Editing an antibody Fv against a halobacterial cupin

The target is a cupin domain-containing protein from Halobacteria: MPKVGIGVTDGPREATINRSEANPLLPEDGGMTVETVTPDELEAAESTPGVVRETVFETANNVMVRSRVAPGTTTGWHHHGDRHVYGYVIEGSGAVEYGSSGGETAETSTGEFFYISPGTVHRDINPTSEETVVLVNFVGTGPAVVNVDGPGAE

The starting Fv, with each chain numbered sequentially: VH: QVQLQQSGPRLVRPSQTLSLTCAISGDSIGRRFVIWSWIRQSPSRGLEWLGRTLYASKWYNDYAVSVKSRITVNPDTSRNQFTLQLNSVTPEDTALYYCARQSFRGGGGAFDYWGQGTLVTVSS VL: QSALTQPASVSGSPGQSITISCTGTSSDDRYPDQVSWYQQHPDKAPKVLLYDATKRASGVSSRFSGSKSGNTASLTISGLQAEDQADYHCSSFTAGELYVFGGGTKLTVL

This is the structural model for those sequences.
């Protein structure tokens, strides 16, 4: 069985999800394996204002990240192209604003799950004074984050 | 219809504690992701945010740096109200005090409902 | 300093348009400050006009509009009416300061 370590890998080159060269990818040769990583092994990668993304695993059609959303953060408006986003709140609380006027809100907190469909323009808010930690899978291909000017972006 | 009703003394002596109450009707103090704030207004400082309370996964309280060492904002779910305590007041704390609600839903974080205001004078 | 700067006063005649600026907001359009505008008549609490820089609150006349470019947000009142005479405040929500208000602008309708 070939052994390709949980080592330094590259994330999606076309996305705004930043990844340090130290972040591991799964084995390139496709061997059958079980891989684990501890939270302490994760490193902060290049990130967007208010959100630090730590790549946990990356495969051909999925990027699993642990995102840390700083207190008081409101992200810019964006969508995830053709990717499906599946999330779980590890610790803290957050809200997602969406809809054509930006008036819809989906709220989550510790132990809750969320899903964002392809092409859905939204922004993420941590209105609290503590960091929010979420586990996110960006399932599919193409750019993981596409920034836009606002709800109803043309 | 959401309404915020303020109560509390209008005259406070220097070095004492200013205490105000904001009673809520038409909404719940414990509703998730709704922010309840105290704001004051004076001729020299204009509108000044003081502090907030909100419930999400737990209760959060945040205070403006200028008053952080002297302020407490407390929710009271049983009475559906929240309070301001400002310790060790000086004449510079003389102002018109407001409570206000802020919601992310459709409001973009704006203060969408305000109490009627309480003019508090700090004087000997 | 993270203070928001507004002109101390502006004036206009009935039927005209006026614009009130609020400078010191974030210049990053991808991660903008949430900017709000409030109208305050004498002896009254502020009333929200706009949120998220451009969105009108419920029941607010379409004569009120907002924009943001770079670090400046603007409130425009078209078709000026006598009842528009009031104080106008901008505010910004940011991660670092939470909530910051401008100094206010007194609008006089001539």
């Amino acid at each position: 069985m070939p052994k390709v370590g949980i080592g330094v890998t590259d994330g999606p080159r076309e996305a705004t999800i930043n990844r340090s060269e130290a972040n591991p990818l799964l084995p390139e040769d496709g061997g059958m394996t079980v891989e684990t990583v501890t939270p302490d092994e994760l490193e902060a990668a290049e990130s967007t204002p208010g959100v630090v993304r730590e790549t946990v695993f990356e495969t051909a059609n999925n990027v699993m990240v642990r995102s840390r959303v700083a207190p008081g953060t409101t992200t810019g408006w964006h969508h995830h192209g053709d990717r499906h986003v599946y999330g779980y709140v590890i610790e803290g609380s957050g809200a997602v604003e969406y809809g054509s006027s930006g008036g819809e809100t989906a709220e989550t907190s510790t132990g809750e799950f969320f899903y964002i469909s392809p092409g859905t323009v939204h922004r993420d808010i941590n209105p609290t004074s503590e960091e929010t930690v979420v586990l996110v899978n960006f399932v599919g291909t193409g750019p993981a984050v596409v920034n836009v000017d606002g709800p109803g972006a043309e | 219809q959401v309404q915020l009703q303020q109560s509390g003394p209008r005259l406070v002596r220097p070095s004492q504690t200013l205490s105000l109450t904001c009673a809520i009707s038409g909404d719940s103090i414990g509703r998730r992701f709704v922010i309840w704030s105290w704001i004051r207004q004076s001729p020299s400082r204009g509108l000044e945010w003081l502090g907030r309370t909100l419930y999400a996964s737990k209760w959060y309280n945040d205070y403006a740096v200028s008053v952080k060492s002297r302020i407490t904002v407390n929710p009271d779910t049983s009475r559906n109200q929240f309070t301001l305590q400002l310790n060790s007041v000086t004449p510079e704390d003389t102002a018109l005090y407001y409570c206000a609600r802020q919601s992310f839903r459709g409001g973009g974080g704006a203060f969408d409902y305000w109490g009627q205001g309480t003019l508090v004078t700090v004087s000997s | 300093q993270s203070a928001l700067t507004q002109p101390a006063s502006v004036s206009g005649s009935p039927g005209q348009s006026i614009t009130i600026s609020c400078t010191g907001t974030s210049s990053d359009d991808r991660y903008p400050d949430q900017v709000s505008w409030y109208q305050q008549h004498p002896d009254k609490a502020p009333k929200v006009l706009l949120y998220d820089a451009t969105k009108r609150a419920s029941g607010v006349s379409s004569r009120f509009s907002g924009s943001k470019s770079g670090n400046t947000a603007s409130l425009t009142i078209s078709g000026l009416q006598a009842e528009d005479q009031a104080d106008y405040h901008c505010s910004s929500f940011t991660a670092g300061e939470l909530y910051v208000f401008g100094g206010g602008t007194k609008l006089t309708v001539l």

All complexes here are computer models, so every outcome is a prediction rather than a measurement.

In the starting template, VH R52 hydrogen-bonds to the backbone of target P127, and VH K58 forms a salt bridge with target E130. What follows from VH R52→S and K58→R? The pair is computed to be strongly unfavorable, and the template stays. No reliable pose emerges. Serine is probably too short to replace the hydrogen bond, but either edit could be responsible.

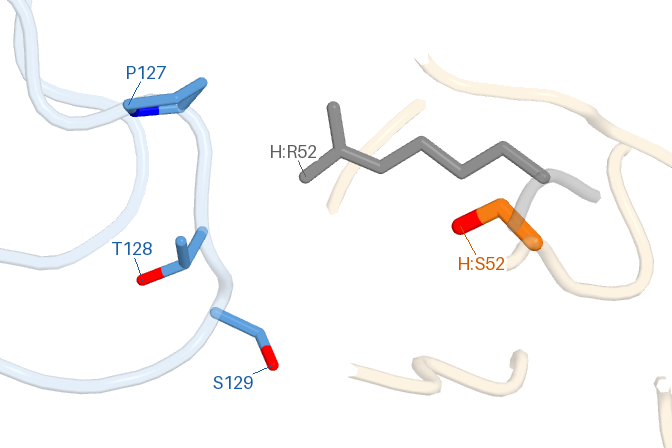
VH R52→S, with the old side chain gray, the new one orange, and target P127, T128 and S129 blue. Here and below, any dashes link polar atoms that lie close in one sampled model; the text counts only contacts that most of the models share.

How does a variant with VH R52→Y, A56→L, Y60→I and N61→R fare? R52 bonds to target P127, A56 grazes target S93 and T128, Y60 rests against target T128 and E130, and N61 has no lasting contact. This variant is computed to be highly unfavorable and cannot be placed with confidence. Rebuilding so much of CDR-H2 may remove its support for the target's P127–E130 loop.

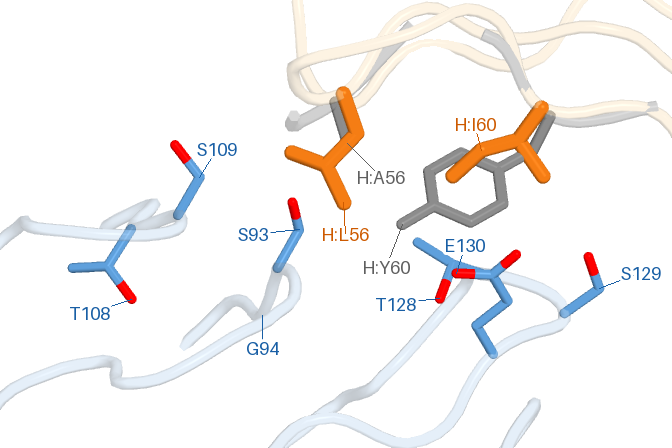
VH A56→L and Y60→I, overlaid on the template's pose, near target S93, T128 and E130.

VL D52 forms a salt bridge with target R123. Does lengthening it through VL D52→E matter? The edit is computed to be roughly neutral and is not kept. Glutamate preserves the bridge but lies near the like charge of target E97. The VH G106 backbone gains a hydrogen bond to that same E97, while VH R105 loses target T105 and E107, so gains and losses may cancel.

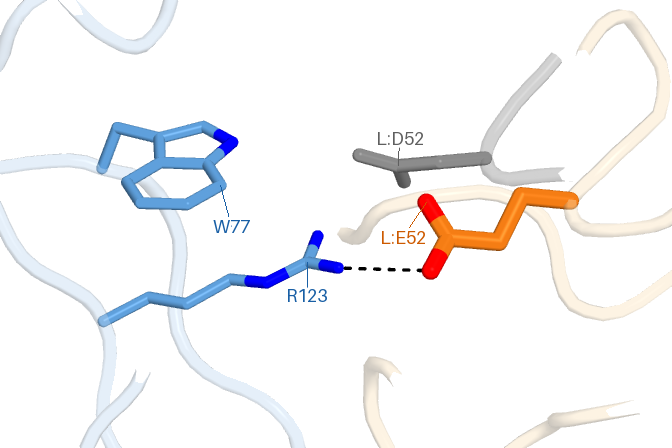
VL D52→E beside target W77 and R123.

What happens with VH F33→L, R105→Q and G106→L plus VL Y31→F? VH F33 covers target S93, G94, E107 and P127. VH R105 touches target T105 and pairs with E107, VH G106 brushes target G103, and VL Y31 meets target P49, T75 and G76. The combination is computed to be unfavorable and is dropped. Without a dependable pose, the loss of an aromatic ring and a salt bridge is only a possible explanation.

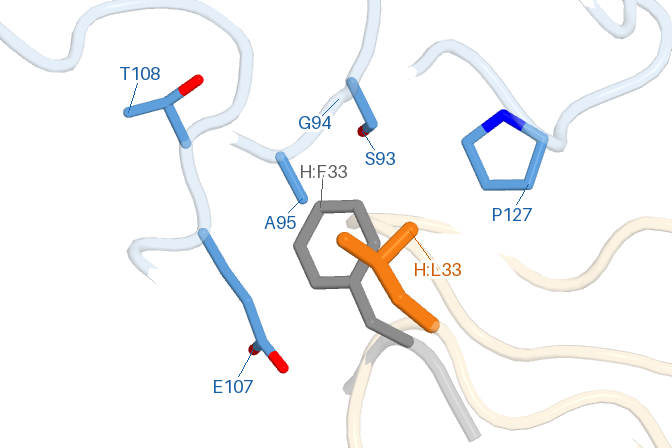
VH F33→L among target S93, G94, E107 and P127.

VH A56 only just reaches target S93 and T128. What does VH A56→E do alone? It is computed to be strongly unfavorable, leaving the template unchanged. The pose is uncertain, but there may be too little room here for a long side chain, or too little water to solvate its charge.

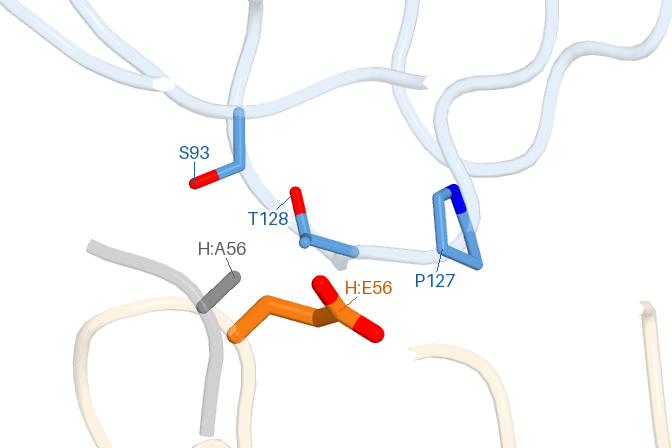
VH A56→E near target S93, P127 and T128.

VH F33 lies over the target patch around G94 and P127, while VH I35 makes no steady contact. How do VH F33→Y and I35→F perform? Together they are computed to be very unfavorable and are discarded. No trustworthy pose results. The added hydroxyl might crowd the patch, or the new ring at 35 might distort CDR-H1.

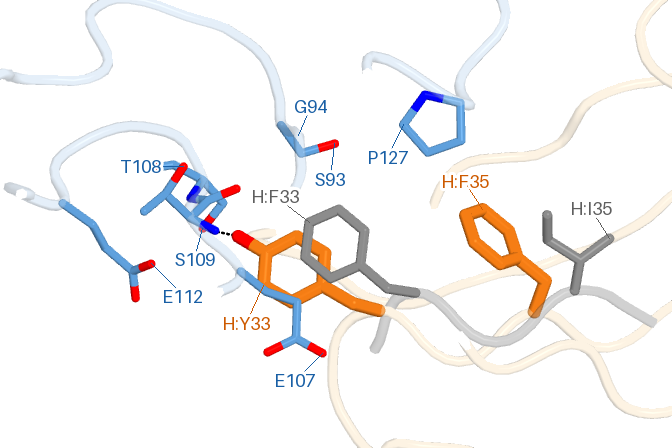
VH F33→Y and I35→F with target S93, G94, E107 and P127.

What comes of VH R32→N and S57→E with VL D28→E and D52→E? VH R32 hydrogen-bonds to target S109 and pairs with E112, and VH S57 bonds to target S93. VL D28 has no stable partner, and VL D52 bridges to target R123. The set is computed to be favorable and becomes the template.

In a shifted pose, VH N32 hydrogen-bonds to target E107, and VH E57 bonds to target S93 and T110 while touching S109. VL E52 keeps its bridge, VL E28 remains unengaged, and VL Q34 loses its bond to target T74. The longer reach of VH E57 may help, although no edit is isolated.

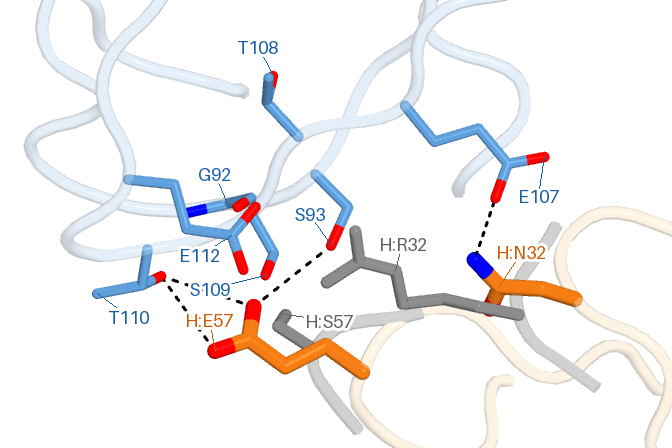
VH S57→E and R32→N with target S93, E107, S109, T110 and E112.

VH F33 now also touches target A95, while VH G107 has no consistent contact. What is the effect of VH F33→Q and G107→H? The variant is computed to be strongly unfavorable, so the template stands. Its pose is unresolved. A flexible, polar glutamine plausibly covers the patch less well than a flat ring, and histidine could restrict the glycine-rich CDR-H3.

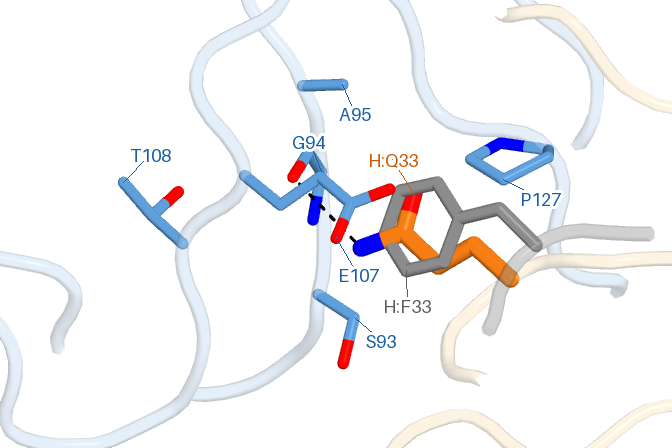
VH F33→Q facing target S93, A95, E107 and P127.

VH N32 bonds to target E107, and VL E52 pairs with target R123. What if VH N32→R and VL E52→D restore the original residues? This double reversal is computed to be favorable and is carried forward. The pose shifts again: VH R32 regains its salt bridge with target E112, VH E57 settles against target G92 and S93, and VL Q34 recovers target T74. VL D52 holds target R123, though close to the negative E97.

Since the VL 52 swap was neutral earlier, arginine is the likelier contributor. The template now differs from the start only by VH S57→E and VL D28→E, so that pair accounts for the net predicted gain.

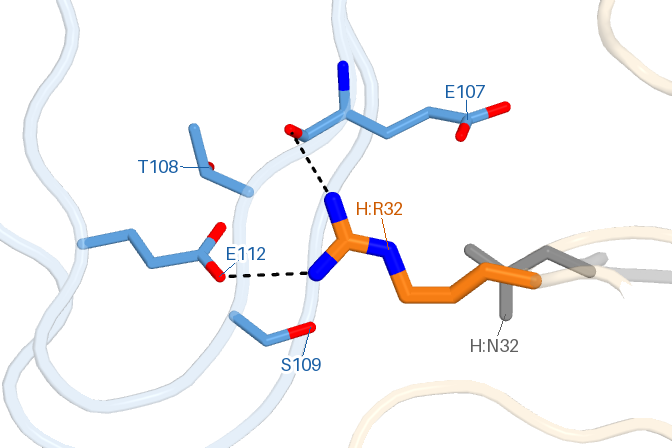
VH N32→R near target E107, S109 and E112.

Here VH F33 contacts target S93 and E107, and VH A56 skims target S93. How does the template respond to VH F33→S and A56→L? The edits are computed to be highly unfavorable and are not adopted. No clear pose is found. Serine may leave a gap where the ring was, while leucine may crowd a spot suited to alanine.

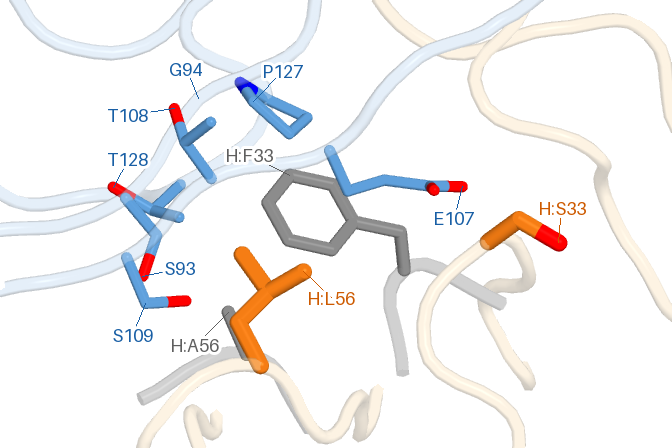
VH F33→S and A56→L with target S93, E107, P127 and T128.

VH F104 leans on target P127. What does adding a hydroxyl through VH F104→Y change? This single edit is computed to be favorable and joins the template. Tyrosine hydrogen-bonds to target E107 and lies against A95, T105, I125 and P127, while VH L54 gains contact with target T128. The hydroxyl probably anchors the ring to the acid, seating it across the neighboring nonpolar surface.

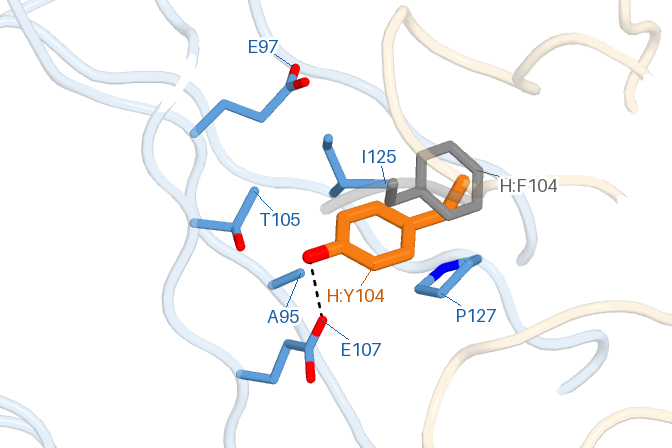
VH F104→Y amid target A95, T105, E107, I125 and P127.

What about VH F33→L and E57→S with VL E28→D and K55→R? VH F33 covers target S93, G94, E107 and P127, and VH E57 engages target G92 and S93. VL E28 has no regular contact, and VL K55 scarcely reaches target S101 and G102. The variant is computed to be unfavorable and is set aside.

VH L33 still covers much of the patch, but VH S57 keeps only a backbone bond to target S93. VL R55 bonds to the target S101 backbone, touches P151 and pairs with E154, while VH L54 and R105 lose target T128 and T105, respectively. The losses on VH seem to outweigh the new VL contacts.

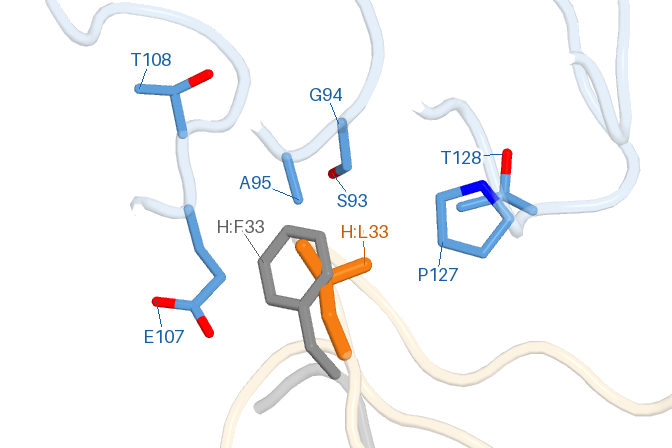
VH F33→L against target G94, A95, E107 and P127.

Where do VH F33→L, L54→K, R105→D and G107→F lead? F33 sits on its usual patch, L54 touches target T128, R105 holds target G103 and T105, and G107 lightly meets target T74 and R123. The result is computed to be strongly unfavorable, with no convincing pose, and the template is retained. Aspartate near target E97 and E107 could be repelled, though any of the edits may contribute.

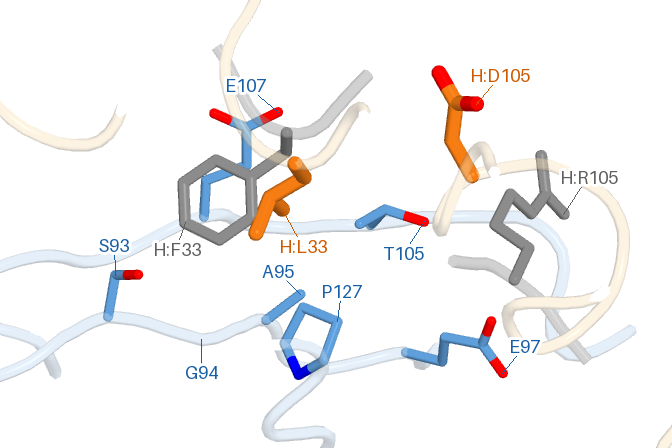
VH F33→L and R105→D with target G94, E97, T105 and E107.

VH E57 touches target G92 and hydrogen-bonds to S93 through both backbone and side chain. Does shortening it with VH E57→D make a difference? The edit is computed to be favorable and enters the template. The contacts are unchanged and so do not explain the gain. A shorter side chain might give up less flexibility in making the same bonds.

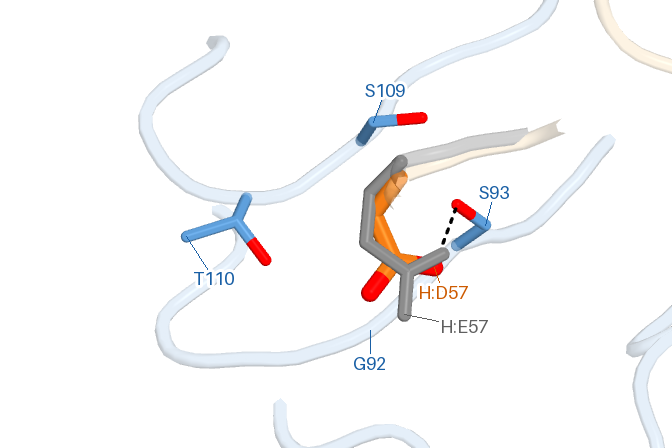
VH E57→D beside target G92, S93, S109 and T110.

VH R105 hydrogen-bonds to the backbone of target G103 and lies along T105. What does VH R105→N bring? It is computed to be strongly unfavorable, so arginine stays. Asparagine only brushes target G103, E104 and T105, and neighboring VH Y104 loses its contacts with target A95 and T105 and its hydrogen bond to E107. Arginine's reach apparently helps hold this stretch of CDR-H3 in place.

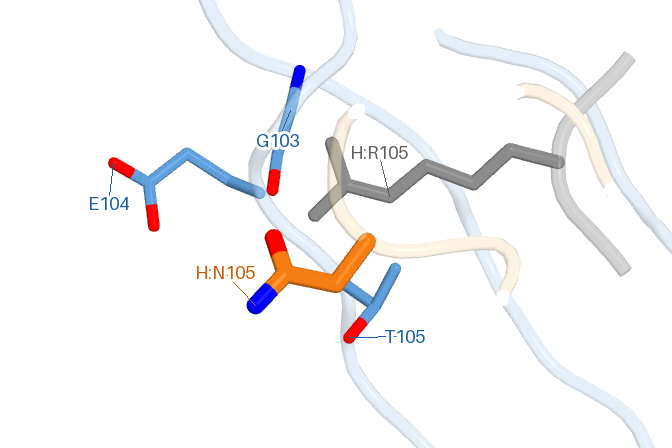
VH R105→N, with the template overlaid on the variant's pose, near target G103, E104 and T105.

The best design carries VH S57→D, VH F104→Y and VL D28→E, and is computed to be far more favorable than the start, with a confidently modeled interface: VH: QVQLQQSGPRLVRPSQTLSLTCAISGDSIGRRFVIWSWIRQSPSRGLEWLGRTLYADKWYNDYAVSVKSRITVNPDTSRNQFTLQLNSVTPEDTALYYCARQSYRGGGGAFDYWGQGTLVTVSS VL: QSALTQPASVSGSPGQSITISCTGTSSEDRYPDQVSWYQQHPDKAPKVLLYDATKRASGVSSRFSGSKSGNTASLTISGLQAEDQADYHCSSFTAGELYVFGGGTKLTVL

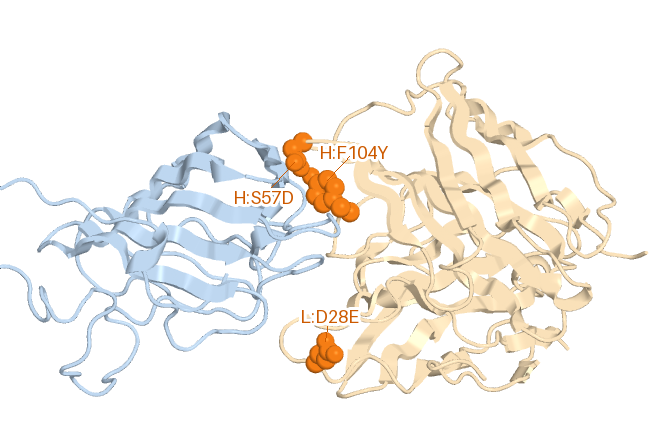
The final complex, with the target pale blue, the binder pale orange and side chains that differ from the start as orange spheres.

The predictions favor an interface carried mainly by VH, with two aromatic rings around target E107 and P127. VH 104 prefers tyrosine to phenylalanine, probably for its bond to target E107. Every variant replacing VH F33 fares worse, although each includes other edits. VH 105 favors long, positive arginine over asparagine, and VH 57 does best with a short acid beside target G92 and S93.

Around this core, the models pair VH R32 with target E112, VH K58 with target E130, and either acid at VL 52 with target R123, while VH R52 and Y60 hold the target's P127–E130 loop. VL E28 has no demonstrated role of its own. The predictions argue against glutamate, and perhaps any bulky residue, at VH 56, against shortening VH R105, and against replacing VH R52 along with its CDR-H2 neighbors.